# A minibinder against importin subunit beta-1

The target was the N-terminal domain of mouse importin subunit beta-1, a protein that carries cargo into the nucleus. Its site was a mostly helical surface, with hydrophobic side chains set among polar and positively charged ones.

Target sequence: AQKFLERAAVENLPTFLVELSRVLANPGNSQVARVAAGLQIKNSLTSKDPDIKAQYQQRWLAIDANARREVKNYVLQTLGT

The starting binder, 91 residues in three helices: SELDAELERTEARGERFFESAIEAAKRKGPMSGKMQLITLIIDALIAVVRQIRNAPDASPEEKKAAFEEAKELLEEAEEEAEEEEAAEAAQ

In silico complex, binder last:
């Protein structure tokens, strides 16, 4: 499961992150699924390995600005509920 | 219970970091790209903590395991934010 998720994150990161943030924001999903989505968003954005962490920071900044805004909006929507 | 109280404290601490980041952005203009990413991570972890609190479909063991992971990650993200803020102030 982790390897599949890692490949999905690399191959289509903007779509992957938007989909995860939608799962997190949707109260119709189980809370276990929403928790898992939130933790997976974190694992896609940072790492304890400093070289990987720097790479993830750069690839986040390279994502289409509209996709970045969607992810932020869904996370903020979740905080507001 | 002790777990519920700890969840409340963790949520409140994360919310204070979130509010402080918003206040700083209003005064200083746009945050650095690194700081914006750290803030997003903190926001996501606060959201996770809130969902753990309100998860009727999770066993106590599942809640505790998820909380411990989220708490550790939130603490790490807050430390990174403090380090980045200090580095920016030293510029």
């Amino acid at each position: 499961a982790q390897k599949f998720l890692e490949r999905a994150a690399v191959e289509n990161l903007p779509t992957f992150l938007v989909e995860l943030s939608r799962v997190l924001a949707n109260p119709g999903n189980s809370q276990v699924a929403r928790v898992a989505a939130g933790l997976q968003i974190k694992n896609s954005l940072t790492s304890k390995d400093p070289d990987i962490k720097a790479q993830y920071q750069q690839r986040w900044l390279a994502i289409d600005a509209n996709a970045r805004r969607e992810v932020k909006n869904y996370v903020l929507q979740t905080l507001g509920t | 219970s002790e777990l519920d109280a700890e969840l409340e404290r963790t949520e409140a601490r994360g919310e204070r970091f979130f509010e402080s980041a918003i206040e700083a952005a209003k005064r200083k203009g746009p945050m650095s790209g690194k700081m914006q990413l750290i803030t997003l991570i903190i926001d996501a972890l606060i959201a996770v903590v809130r969902q753990i609190r309100n998860a009727p479909d999770a066993s106590p063991e599942e809640k505790k395991a998820a909380f411990e992971e989220a708490k550790e990650l939130l603490e790490e993200a807050e430390e990174e934010a403090e380090e980045e803020e200090a580095a920016e102030a030293a510029q």

Structures and outcomes alike were computed rather than measured, by predicting each complex and scoring its interface. Each candidate was compared with the reference, meaning the best design up to that point.

## Along the central helix

The first candidate, F18V/K34N/L45V, edited binder helices 1 and 2 and was inferior by the score. It shrank two hydrophobic side chains and removed a positive charge. Neither it nor the start could be placed reliably on the target, so no contacts explained the difference.

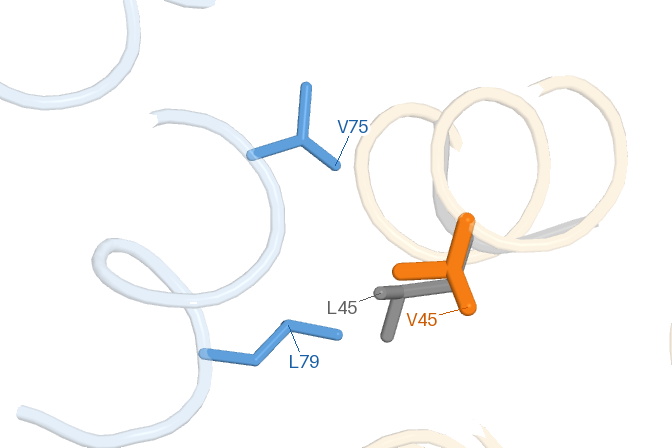
L45V near target Val75 and Leu79, with the old binder laid onto the new pose, the old side chain gray, the new one orange and target residues blue. Throughout, dashed lines are the polar contacts of just the one model drawn; the discussion ignores those that don't recur across predictions.

With L40F/P56Q, predicted binding was reduced. Helix 2 took on an aromatic ring and the following loop lost a rigid proline, but the binder's placement stayed uncertain.

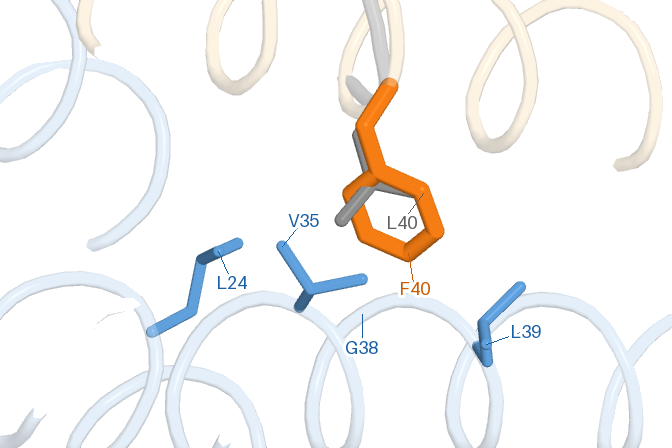
L40F near target Leu24, Val35, Gly38 and Leu39, with the old binder overlaid on the new pose.

Q36L/R50I was predicted to be harmful. Two polar side chains on helix 2 became hydrophobic, yet the extra greasy surface brought no settled docking.

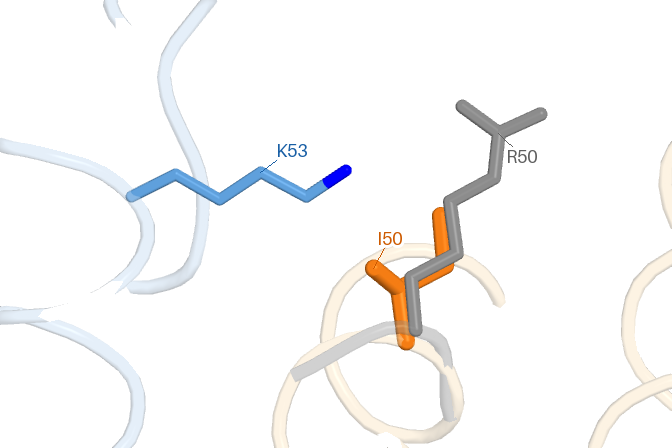
R50I beside target Lys53, with the old binder overlaid on the new pose.

Next came Q51K/E69K, on helices 2 and 3, and it was inferior by the score. Added positive charge may have suited this lysine-bearing site poorly, though there was no dependable structure to check that against.

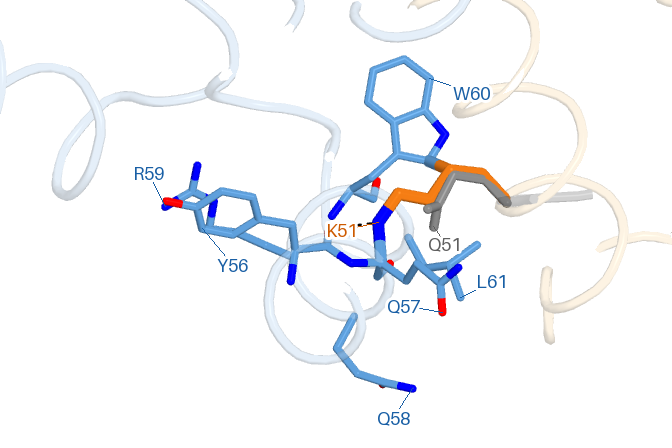
Q51K near target Tyr56 through Leu61, with the old binder overlaid on the new pose.

A47F/Q51N reduced predicted binding. It enlarged one side chain on helix 2 and shortened another, leaving the complex too uncertain to interpret. The start remained the reference.

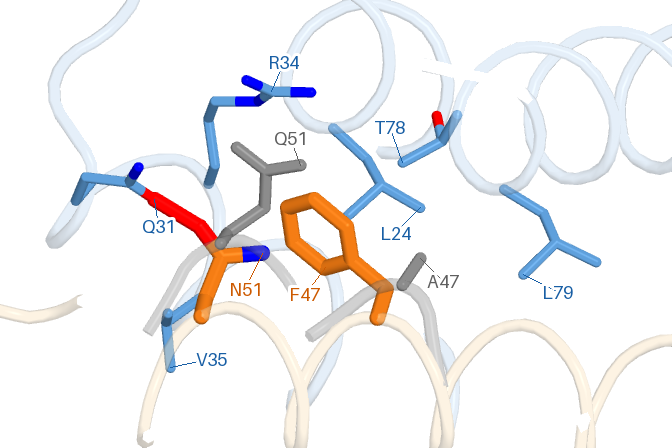
A47F/Q51N among target Leu24, Gln31, Arg34, Val35, Thr78 and Leu79.

## The outer helices and the loop

F18Y/A66Y, on helices 1 and 3, improved predicted binding and became the reference. The binder now had a well-defined position, with its Tyr18 against target Leu76 and its Tyr66 on target Val32 and Val35. A tyrosine ring can cover hydrophobic surface beyond an alanine's reach, which may have helped, but the two edits were never separated.

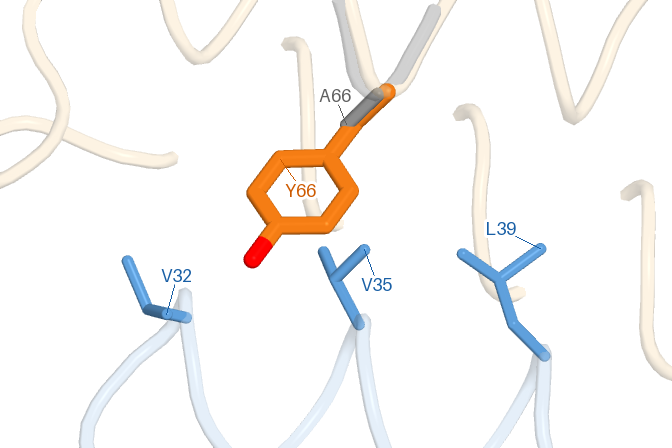
A66Y beside target Val32, Val35 and Leu39.

The loop edit D57L was predicted to be harmful. Neither aspartate nor leucine made a lasting contact with the target there. Elsewhere, binder Leu45 lost its packing with target Lys42, as did binder Glu80 with target Lys53. The cost was presumably indirect, perhaps because aspartate suited an exposed loop better.

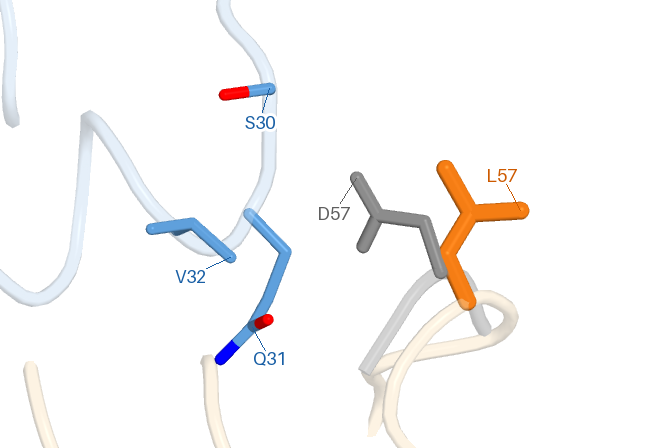
D57L near target Ser30, Gln31 and Val32.

Y66W left predicted binding essentially unchanged. Where tyrosine had covered target Val32 and Val35, tryptophan lay across Val35, Ala36 and Leu39, and binder Ala44 also met target Val75. This hydrophobic patch seemed to accept either ring, and the reference kept Tyr66.

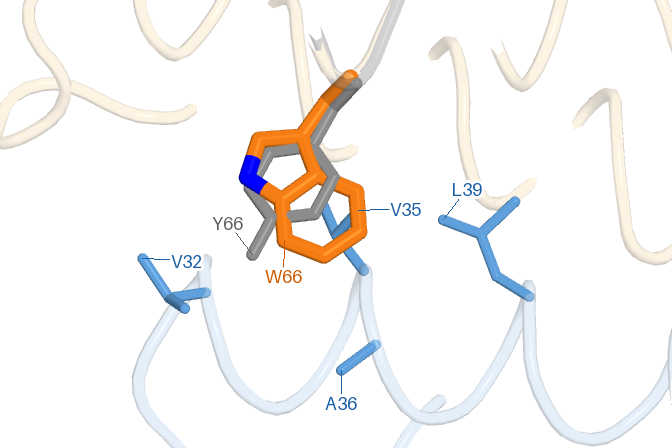
Y66W with target Val32, Val35, Ala36 and Leu39.

## Across the second and third helices

I52M/E76Q was far inferior by the score. In the reference, binder Ile52 had rested on target Val35, and binder Glu76 had formed a salt bridge with target Lys48. After the edits, the binder could no longer be placed with confidence. Trading a branched side chain for a flexible one, removing the charge, or both could have been responsible.

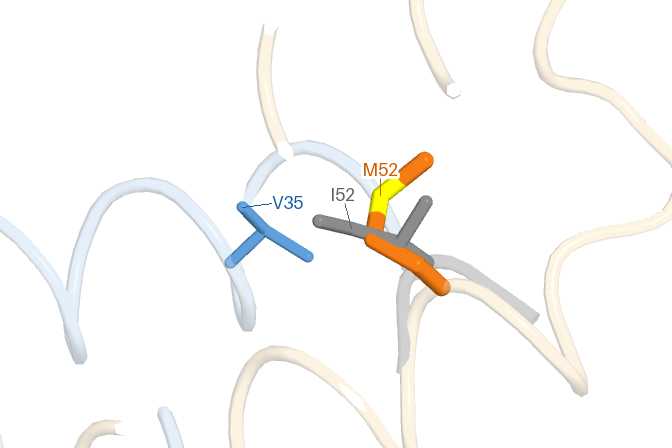
I52M beside target Val35.

With L37R, on helix 2, predicted binding was greatly improved, and the edit was carried forward. Leucine had nestled against target Leu45, Gln57 and Trp60. Arginine kept those contacts and added hydrogen bonds to Gln57 and the backbone of Leu45. Its long stem apparently served as the leucine had, while its tip satisfied polar groups nearby.

Binder Tyr18 also gained a hydrogen bond to target Lys72, and the backbone of binder Gly33 gained one to target Trp60, although some packing against target Lys42 and Leu79 was lost.

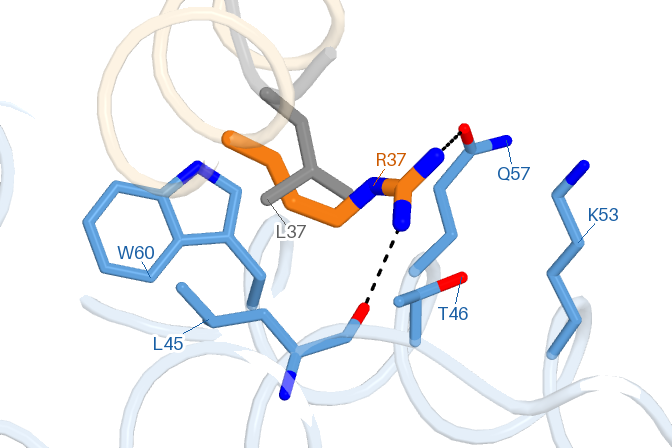
L37R among target Leu45, Thr46, Lys53, Gln57 and Trp60.

D43L/A58M/L73A was predicted to be helpful and became the reference. Binder position 43 still touched target Leu76, now with a hydrophobic side chain in place of a charge. In the loop, Ala58 had only grazed target Gln31, whereas Met58 lay against both Gln31 and Val32. On helix 3, the smaller Ala73 kept the contact with target Lys42.

Elsewhere, binder Gln51 gained a hydrogen bond to target Arg34, and binder Tyr18 lost its bond to Lys72. Better hydrophobic matching was a plausible reason for the gain, but no single edit could be credited.

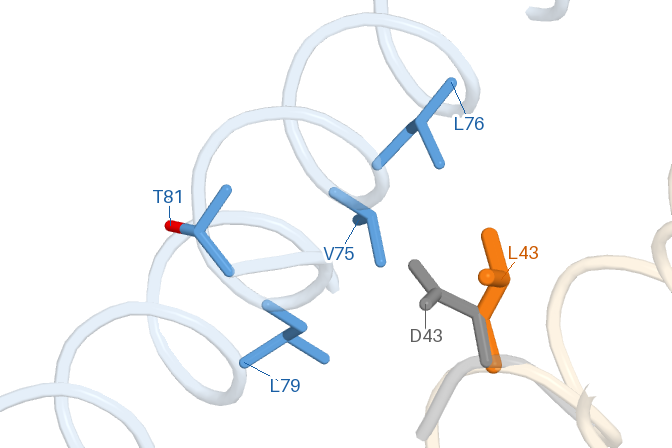
D43L with target Val75, Leu76, Leu79 and Thr81.

## The two ends of the interface

G33E/R37L was slightly superior by the score, and both edits were kept. Binder Gly33 had offered a backbone hydrogen bond to target Trp60. Glu33 instead leaned on target Leu61 and formed a salt bridge with Arg68. The restored Leu37 gave up arginine's hydrogen bonds but retained the packing, while binder Gln36 gained a hydrogen bond to target Lys72.

Since arginine alone had been so strongly favored over leucine, the glutamate may have made up for its loss. Glu33 was never tried alongside Arg37, however.

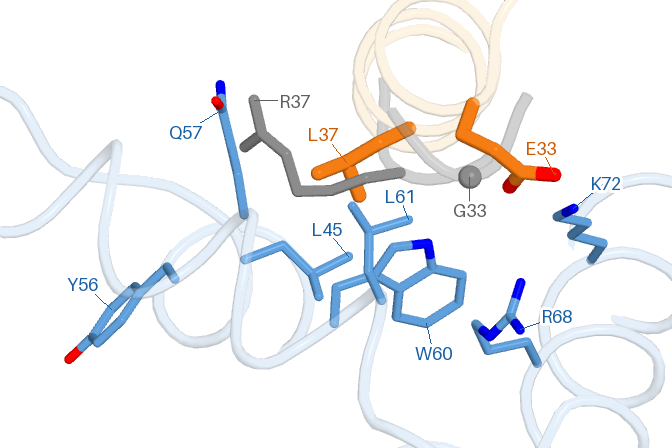
G33E/R37L with target Leu45, Gln57, Trp60, Leu61, Arg68 and Lys72.

K34D/E80Q was predicted to be harmless, with no real gain, so the reference stood. Binder position 34 merely brushed the target with either charge. On helix 3, Gln80 stayed against target Lys53, replacing the salt bridge with a hydrogen bond and losing the bond to Gln57. A neutral polar partner appeared adequate there, unless the two edits offset each other.

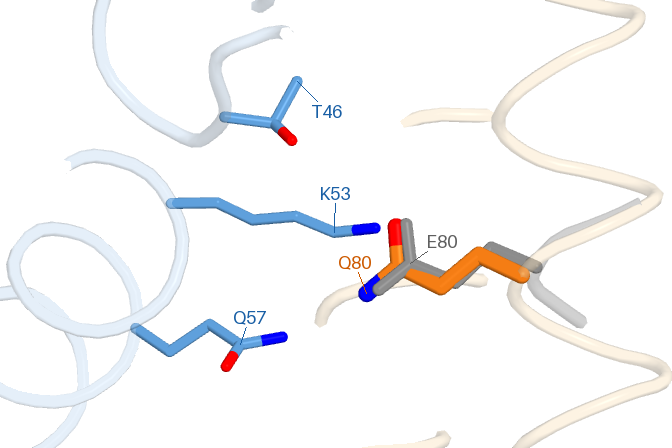
E80Q near target Thr46, Lys53 and Gln57.

After N54R, at the end of helix 2, predicted binding was about the same, and the edit was not kept. The hydrogen bond to target Gln31 came from the binder's backbone and survived the swap. Arginine also reached the backbone of target Thr81, but that extra bond, amid small shifts nearby, brought no evident benefit.

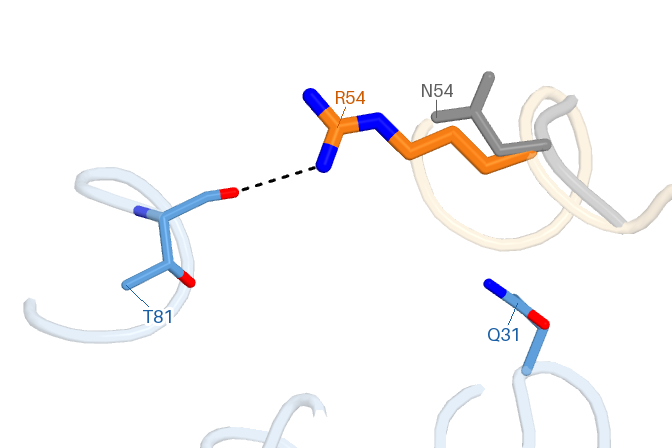
N54R with target Gln31 and Thr81.

## The interface as a whole

The best design was the reference that emerged from G33E/R37L, and it differed from the start by F18Y/G33E/D43L/A58M/A66Y/L73A. It was far superior to the start by the score, with a confidently modelled interface.

Its sequence: SELDAELERTEARGERFYESAIEAAKRKGPMSEKMQLITLIILALIAVVRQIRNAPDMSPEEKKAYFEEAKEALEEAEEEAEEEEAAEAAQ

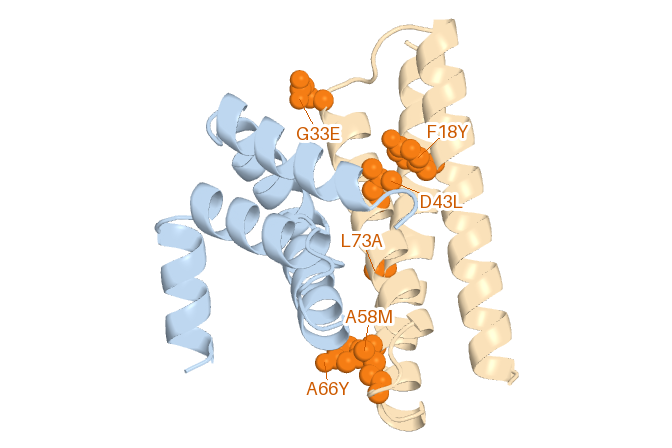
The whole final complex, with the target pale blue, the binder pale orange and side chains that differ from the start as orange spheres.

So what did this target want? The predictions favored a hydrophobic face along the binder's central helix. Leu37, Leu40 and Ile41 covered the region around target Leu45 and Trp60, Leu43 met target Val75, Leu76 and Leu79, and Val48 and Ile52 sat on target Val35. An aromatic ring at binder position 66 and methionine at 58 extended that cover, with Tyr18 on the other flank.

Around this core, the favored design paired binder Glu33, Glu69, Glu72 and Glu80 with target Arg68, Lys42, Lys48 and Lys53, respectively. Arginine at binder position 37 was strongly favored while position 33 was glycine, and positions 34, 54 and 80 tolerated the polar swaps tried. The predictions argued against leucine at loop position 57 and, most strongly, against changing Ile52 to methionine while neutralizing Glu76.